A threonine on a helix of the target lies in the middle of this site, with aromatic and acidic side chains around it. The target is a SiaC family regulatory phosphoprotein domain-containing protein from Cytophagales, possibly just one domain of it, and the binder is a 79-residue minibinder. Every structure and every verdict on binding here comes from computation, not measurement.

Target: MFIENGKNLIVESKKDAYFVPYVNFDADTQHCLVEGESYLEDAFEFYDNMMNWFKEYFKTHQKVVLDCKLSYFNTSSSRALLDLFRLLKEFEDDGKQITVNWYYPKEDHDDMRIEGEDFMDESEMHLNIISY

Starting binder: MKYKPKEFLEQPFWFEAIVREAAHRVRKYLKGKGIDVDKEDVKDVAREVLEEYKKIGAEDVQEYIREYIVPEVIRRILQ

In silico complex, binder last:
Amino acid sequence: MFIENGKNLIVESKKDAYFVPYVNFDADTQHCLVEGESYLEDAFEFYDNMMNWFKEYFKTHQKVVLDCKLSYFNTSSSRALLDLFRLLKEFEDDGKQITVNWYYPKEDHDDMRIEGEDFMDESEMHLNIISY
Amino acid sequence: MKYKPKEFLEQPFWFEAIVREAAHRVRKYLKGKGIDVDKEDVKDVAREVLEEYKKIGAEDVQEYIREYIVPEVIRRILQ
Repeated sequence: MFIENGKNLIVESKKDAYFVPYVNFDADTQHCLVEGESYLEDAFEFYDNMMNWFKEYFKTHQKVVLDCKLSYFNTSSSRALLDLFRLLKEFEDDGKQITVNWYYPKEDHDDMRIEGEDFMDESEMHLNIISY
Repeated sequence: MKYKPKEFLEQPFWFEAIVREAAHRVRKYLKGKGIDVDKEDVKDVAREVLEEYKKIGAEDVQEYIREYIVPEVIRRILQ
């Protein structure tokens, strides 16, 4: 469920059969977080809302930090995440200052470290790969 | 919007994404049954199944994984 409060995009985590990650995109602090598990079968619409937020955000802002702290994501989410990182690369090429931090758990049952490295290679967007 | 399996199976990056999800789902299922399996062994089985199942006409990649790939991987591991 998406909750918009003007400049911010907030999604509460949902822990039923179709886990939805927590989202907190904050224009005032210029800090964005996606956290949890993404089991969405229709991931395009969910991640498209995040992409649209960045498109609007960068009309009036030049800098952002995005923290991605996903412990798992399905194939549809993987496709949508690649689209998101490619969009961020486009903004970076246009002069925006973008930091993406890709957090992976030390107990890395689903190869989140490798996934972050693969996203970086495929999108050309630099991701800081960080254990937690 | 739904993604069709063909869009994924023809590119190594997306092929491996399916492998990882299949392995995740299979290992989670078997762990719930008290069976621990090596992640790389499950991925190898998943790759074999994907190569054999490339032409199944599923309309959605998530359905393809859930209804065709995961059950067959489980069957091969348990035989």

That threonine is the target's Thr75. Each mutant edits the binder and is compared with the reference, the best design so far.

Problem. What do p.Arg20Asn and p.Arg27Asn, both in helix 2, do?

Solution. Predicted binding is greatly reduced, and no reliable complex emerges. In the reference, Arg20 forms a salt bridge with target Glu115, while Arg27 only grazes target His109. Short, neutral asparagine cannot make that bridge, a plausible cause, though neither edit is tested alone.

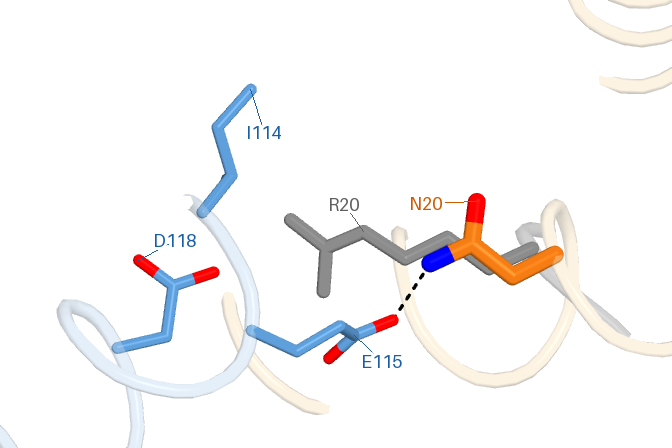
The edit p.Arg20Asn near target Ile114, Glu115 and Asp118, with the old side chain gray, the new one orange and the target's residues blue. In every panel, a dashed line is a polar contact in that particular model; some don't hold up in repeat predictions, and the text doesn't count them.

Problem. How does the binder take p.Phe8Leu, p.His24Met, p.Val61Arg and p.Arg66Lys together?

Solution. Predicted binding is sharply reduced, leaving the pose uncertain. The original Phe8 rests on target Thr75 and Arg79, Val61 on Thr75, and Arg66 pairs with target Glu41. Methionine cannot reproduce His24's hydrogen bonds to target Tyr39 and Asp110, but the blame cannot be divided.

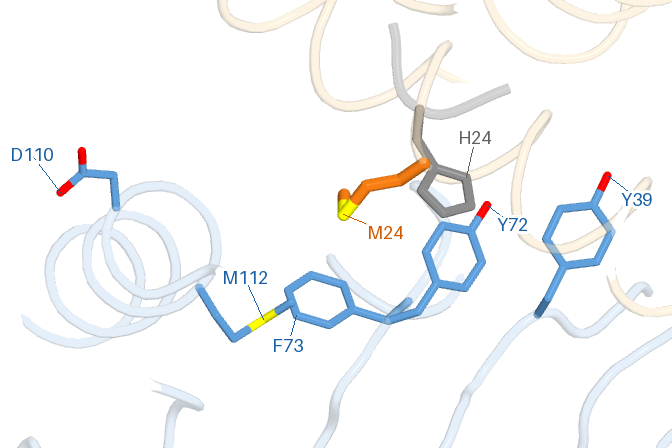
The edit p.His24Met near target Tyr39, Tyr72 and Asp110.

Problem. What follows from p.Phe13Trp in helix 2 with p.Lys39Arg in helix 3?

Solution. Predicted binding is reduced. Trp13 keeps phenylalanine's contacts with target Phe119 and Glu122 but trades Asp118 for Leu82. Arg39 still pairs with target Asp111, yet lacks lysine's hydrogen bond to the His109 backbone. Binder His24 also leaves target Asp110, so lost hydrogen bonds may explain the decline.

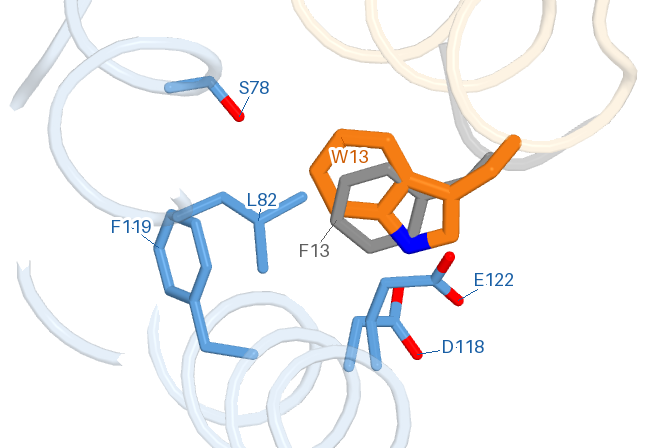
The edit p.Phe13Trp near target Leu82, Asp118, Phe119 and Glu122.

Problem. How does helix 4 respond to p.Gln62Asn and p.Ile65Leu?

Solution. Predicted binding is greatly reduced, with no dependable pose. The reference's Gln62 hydrogen-bonds to target Ser76 and touches Glu41 and Asn74, while Ile65 lies against target Thr75. A shorter amide beside a differently branched neighbour may fit poorly as a pair.

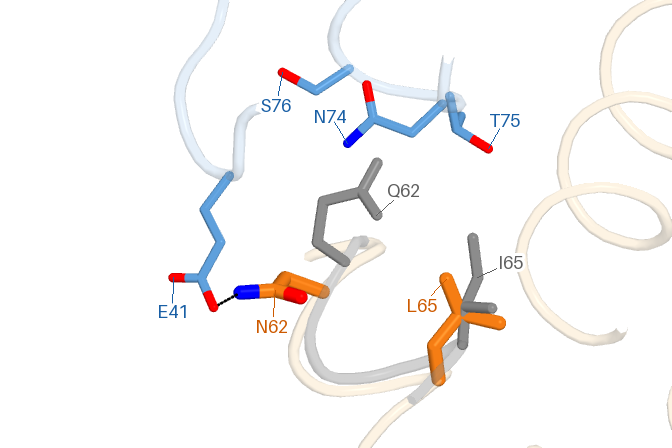
The edits p.Gln62Asn and p.Ile65Leu near target Glu41, Asn74, Thr75 and Ser76.

Problem. What if p.Phe13Trp comes with p.Tyr3Val, in the opening loop?

Solution. A large reduction in predicted binding follows, and the binder cannot be placed reliably. Valine probably cannot cover target Ser76 and Arg79 as the Tyr3 ring does. The earlier Trp13 mutant keeps its pose, which casts suspicion on Val3.

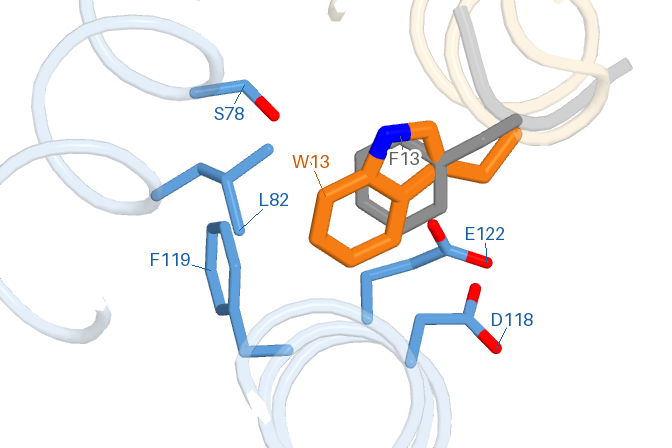
The edit p.Phe13Trp near target Ser78, Leu82 and Phe119.

Problem. What comes of p.Phe13Leu and p.His24Tyr in helix 2?

Solution. Predicted binding is much reduced, and the docking is unresolved. Leucine offers less surface than Phe13 to target Asp118, Phe119 and Glu122. Tyrosine may be too long for His24's place among target Tyr39, Tyr72 and Asp110.

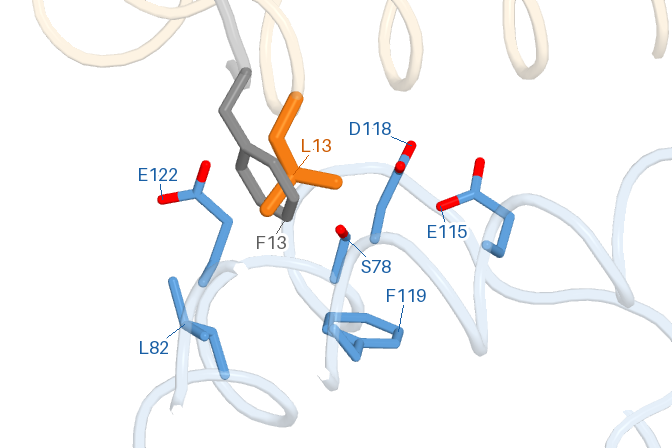
The edit p.Phe13Leu near target Asp118, Phe119 and Glu122.

Problem. How do p.Phe13Arg, p.Arg20Asn, p.Glu21Gln and p.Lys39Trp fare?

Solution. They leave predicted binding greatly reduced, without a credible complex. The charges that pair with target Glu115 and Asp111 vanish from binder positions 20 and 39. Glu21, which hydrogen-bonds to target Thr75, also turns neutral. These changes could mask whatever Arg13 offers the nearby acids.

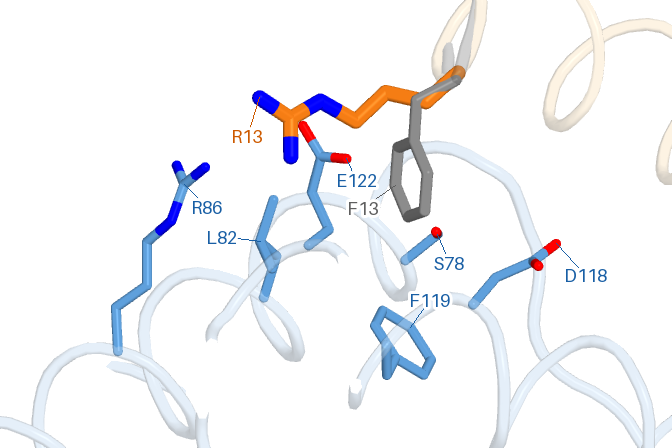
The edit p.Phe13Arg, laid onto the earlier design's pose, near target Arg86, Asp118 and Glu122.

Problem. What happens with the loop edits p.Met1Tyr and p.Gln11His?

Solution. Predicted binding is improved, and this mutant becomes the reference. Tyr1 lies against target Phe44, as methionine does, perhaps gaining from ring meeting ring. His11 brushes target Glu122, where glutamine has no steady partner. Binder His24 loses its packing on target Asp110, and neither edit can claim the gain alone.

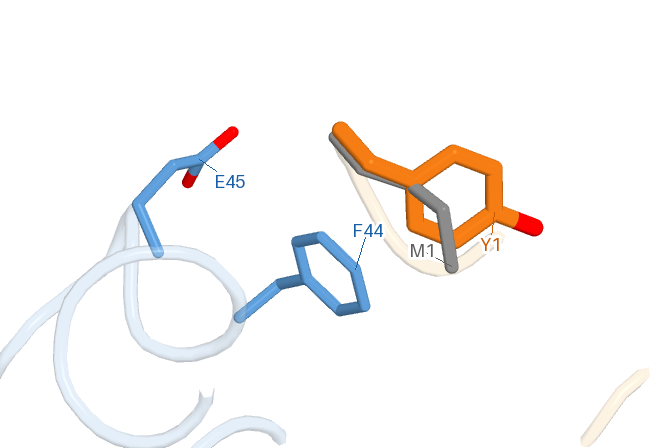
The edit p.Met1Tyr near target Phe44 and Glu45.

Problem. What is the effect of p.Val19Ala and p.Glu21Asp in helix 2?

Solution. Predicted binding is sharply reduced, and no trustworthy pose remains. Glu21 hydrogen-bonds to the side chain and backbone of target Thr75, and a shorter acid may need different surroundings to do so. Val19 has no steady target contact, so any effect there may act through the binder's fold.

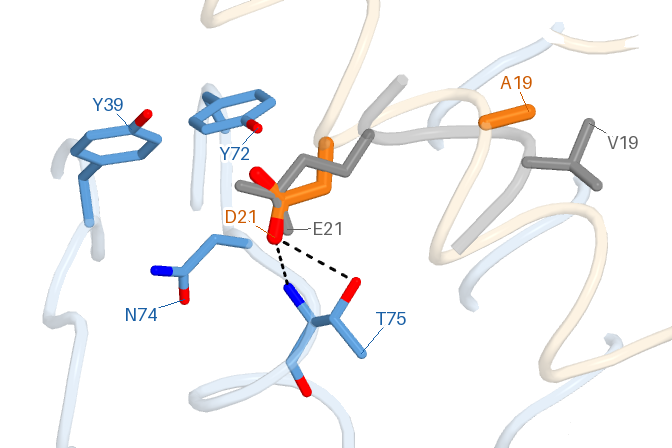
The edits p.Glu21Asp and p.Val19Ala, with target Tyr72, Asn74 and Thr75.

Problem. What about p.Glu7Arg in helix 1 with p.Lys39Arg?

Solution. Predicted binding is heavily reduced, with the binder's placement uncertain. Glu7 only skims target Arg79 here, but arginine would bring like charges together. Repulsion is a plausible cause, since Arg39 can pair with target Asp111, as seen earlier.

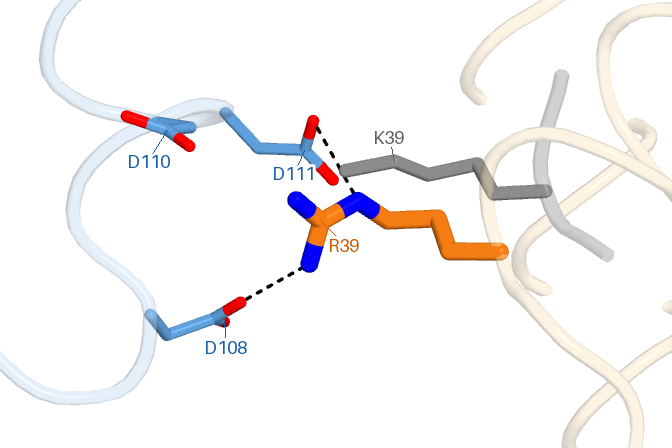
The edit p.Lys39Arg near target Asp108, Asp110 and Asp111.

Problem. Where do p.Ala17Leu, p.Arg20Lys, p.Glu21Thr and p.Lys39Tyr lead?

Solution. To greatly reduced predicted binding and no settled pose. Ala17's backbone hydrogen-bonds to target Thr75, so leucine may crowd that spot just as Glu21's carboxylate disappears. Lys20 keeps a charge for target Glu115, but Tyr39 has none for target Asp111.

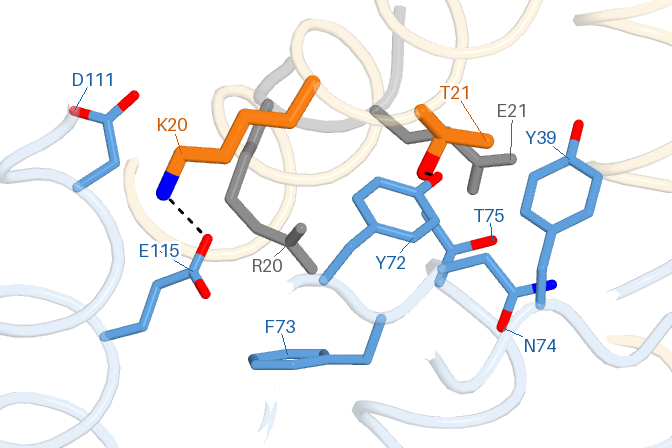
The edits p.Glu21Thr and p.Arg20Lys near target Asn74, Thr75, Asp111 and Glu115.

Problem. What happens when p.Glu21Asp joins p.Val61Ile, p.Gln62Asn and p.Arg66Asp in helix 4?

Solution. Predicted binding is improved, and all four edits enter the reference. Asp21 keeps the hydrogen bonds to target Thr75 and also bonds to Tyr72. Ile61 packs against target Thr75 and Ser76, where valine only grazes Thr75. Asn62 touches less than glutamine but still bonds to Ser76. Position 66 swaps a salt bridge with target Glu41 for a hydrogen bond to Tyr39.

Elsewhere, binder Ala17 and His24 lose their bonds to target Thr75 and Tyr39, while binder Tyr1, Ile18 and Arg20 gain contacts. Asp21 and Asn62 each appear in earlier losing mutants, so their value seems to depend on their company.

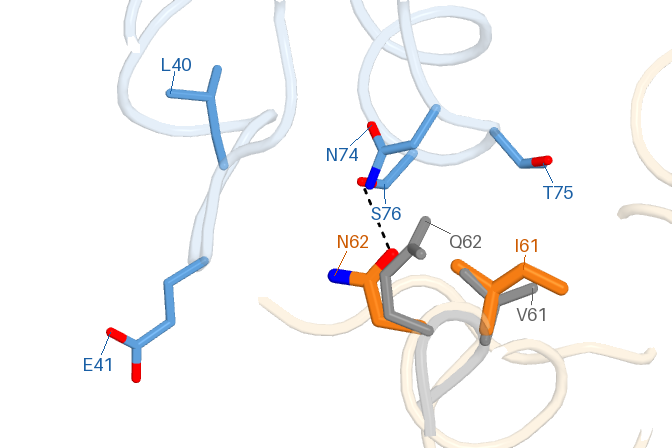
The edits p.Gln62Asn and p.Val61Ile near target Glu41, Asn74, Thr75 and Ser76.

Problem. What do p.Phe8Tyr and p.Asp21Tyr bring?

Solution. Predicted binding is greatly reduced, and the complex is uncertain. A bulky ring probably cannot reproduce Asp21's hydrogen bonds to target Tyr72 and Thr75. Tyr8 also adds a hydroxyl where phenylalanine meets target Thr75 and Arg79.

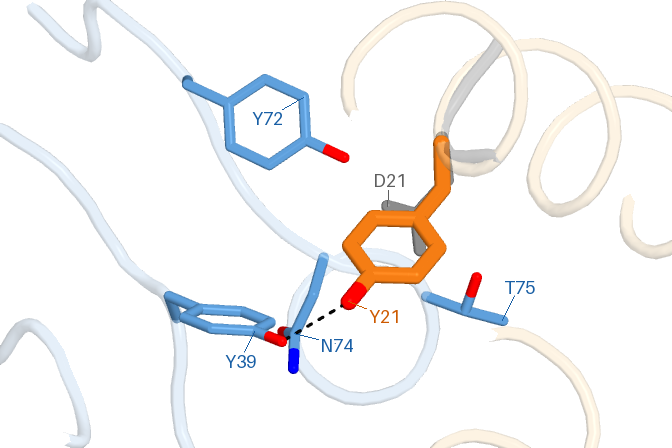
The edit p.Asp21Tyr near target Tyr72, Asn74 and Thr75.

Problem. And p.Phe8Gln with p.Arg20Tyr?

Solution. Predicted binding is steeply reduced, with no convincing pose. Glutamine removes the ring lying on target Thr75 and Arg79. Tyrosine removes the charge of Arg20, which now pairs with target Glu115 and Asp118. Either loss could suffice.

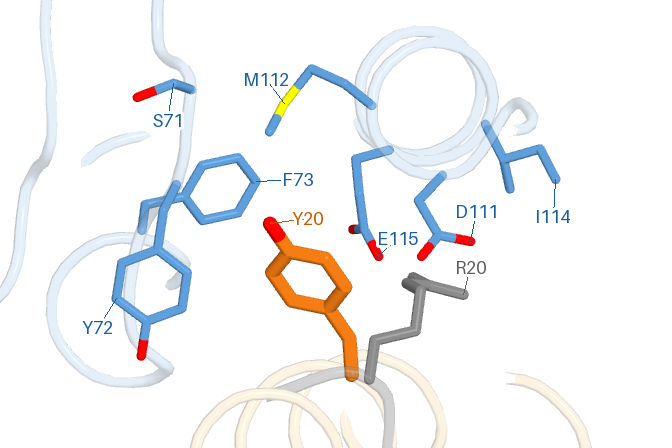
The edit p.Arg20Tyr near target Asp111, Ile114 and Glu115.

Problem. How do p.Tyr3Asp and p.Ile61Gln perform?

Solution. Predicted binding is greatly reduced. Tyr3 covers target Phe44, Ser76 and Arg79, whereas Asp3 finds no steady partner. Gln61 still touches target Thr75 but exchanges Ser76 for Arg79. Binder Tyr1 and Asn62 lose hydrogen bonds to target Asp42 and Ser76, suggesting that this whole flank loosens.

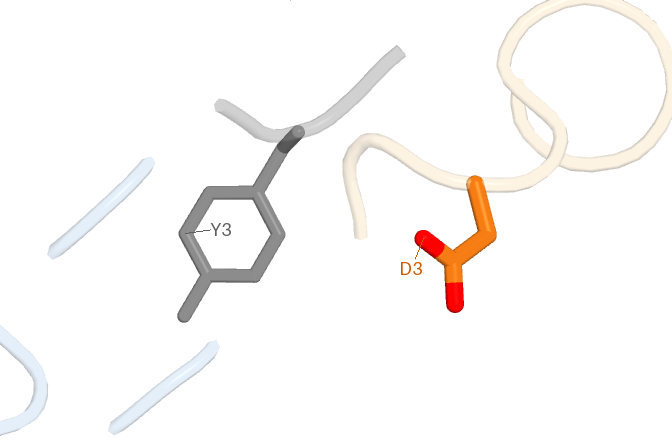
The edit p.Tyr3Asp, with the old binder laid onto the new pose and no target residue close enough to draw.

Problem. What results from p.Phe13Leu, p.Asp21Ser, p.His24Leu and p.Lys39Tyr?

Solution. Predicted binding is much reduced, and the pose is unreliable. The rings resting on target Phe119 and Tyr72 go, as do the carboxylate at Thr75 and the salt bridge to Asp111. No single cause can be separated.

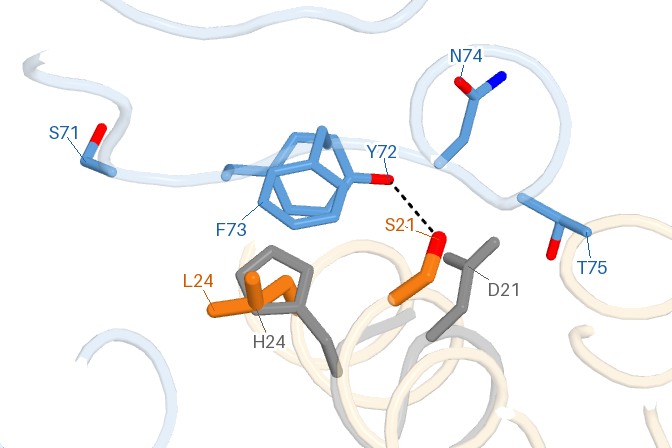
The edits p.Asp21Ser and p.His24Leu near target Tyr72, Asn74 and Thr75.

Problem. What do p.Ile18Ser in helix 2 and p.Lys43Gly in helix 3 change?

Solution. Predicted binding is sharply reduced. Ser18 only grazes target Thr75, against which isoleucine packs, and Gly43 gives up lysine's salt bridge to target Asp111. Both may also weaken their helices. New contacts, including binder Glu7 pairing with target Arg79, evidently do not compensate.

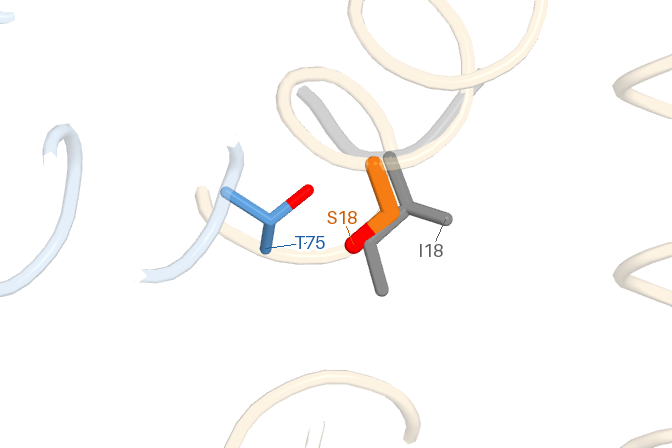
The edit p.Ile18Ser near target Thr75.

Problem. How does the binder respond to p.Tyr1Lys and p.Phe8Val?

Solution. With greatly reduced predicted binding and no clear pose. Tyr1 rests on target Phe44, its backbone bonded to Asp42, and Phe8 lies on target Thr75 and Arg79. Charged lysine and small valine are probably poor substitutes for this packing.

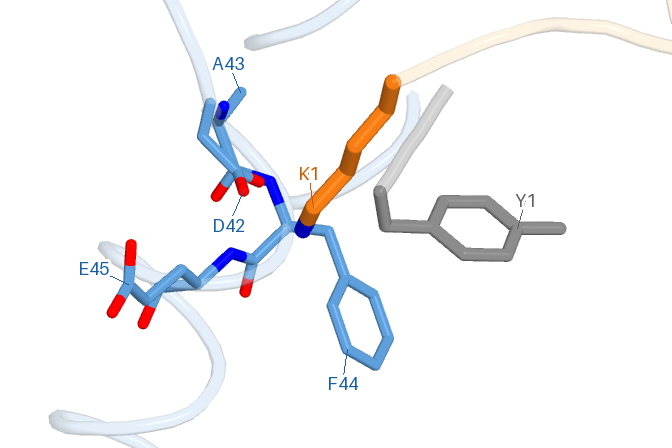
The edit p.Tyr1Lys, laid onto the earlier design's pose, near target Asp42, Phe44 and Glu45.

Problem. What comes of p.Phe13Lys and p.Ile65Val?

Solution. Predicted binding is improved, and both edits are kept. Lys13 gives up phenylalanine's contact with target Phe119 but forms salt bridges with Asp121 and Glu122, which plausibly suits this acidic patch. The earlier Arg13 mutant also strips charges elsewhere, so it is no fair comparison. Val65 only brushes target Thr75, and binder Ile18 leaves it, while binder Tyr3 gains target Ala80 and Asn62 bonds to the target's Leu40 backbone. The credit belongs to the pair.

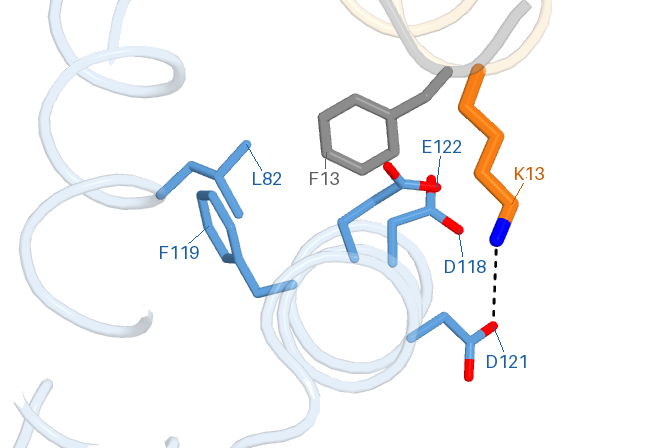
The edit p.Phe13Lys near target Asp118, Phe119, Asp121 and Glu122.

This mutant is the best design overall, with a confidently modelled interface and predicted binding greatly improved over the start.

Final binder: YKYKPKEFLEHPKWFEAIVRDAAHRVRKYLKGKGIDVDKEDVKDVAREVLEEYKKIGAEDINEYVDEYIVPEVIRRILQ

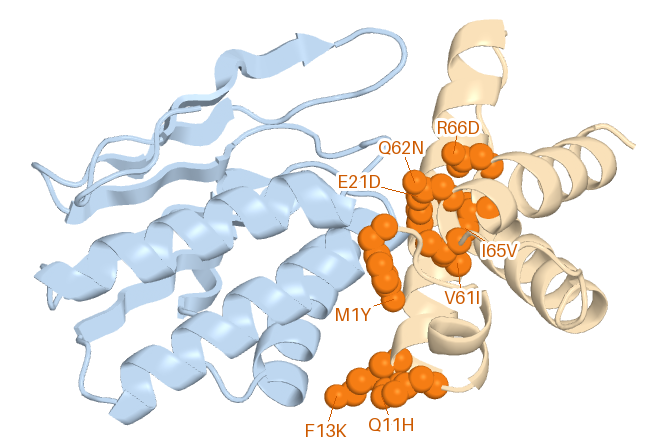
The whole final complex, with the target pale blue, the binder pale orange and side chains that differ from the start as orange spheres.

What does this target want? Edits always come in groups here, so preferences at single positions are inferences. Around target Thr75 and Ser76, the predictions favor a carboxylate at binder position 21, alongside Ile61, Asn62 and Asp66, the last bonding to target Tyr39. They favor aromatic binder residues, Tyr1, Tyr3 and Phe8, over the surface running from target Phe44 to Arg79. The unedited binder Trp14 covers target Ser78, Arg79 and Leu82, and His24 rests on target Tyr72.

Along the target's acidic stretch they favor positive charge: binder Lys39 and Lys43 for Asp111, Arg20 for Glu115 and Asp118, and Lys13 for Asp121 and Glu122. They disfavor neutralizing binder positions 20, 39 or 43, replacing the rings at 3 and 8, removing the acid at 21, and placing a positive charge at 7, opposite target Arg79.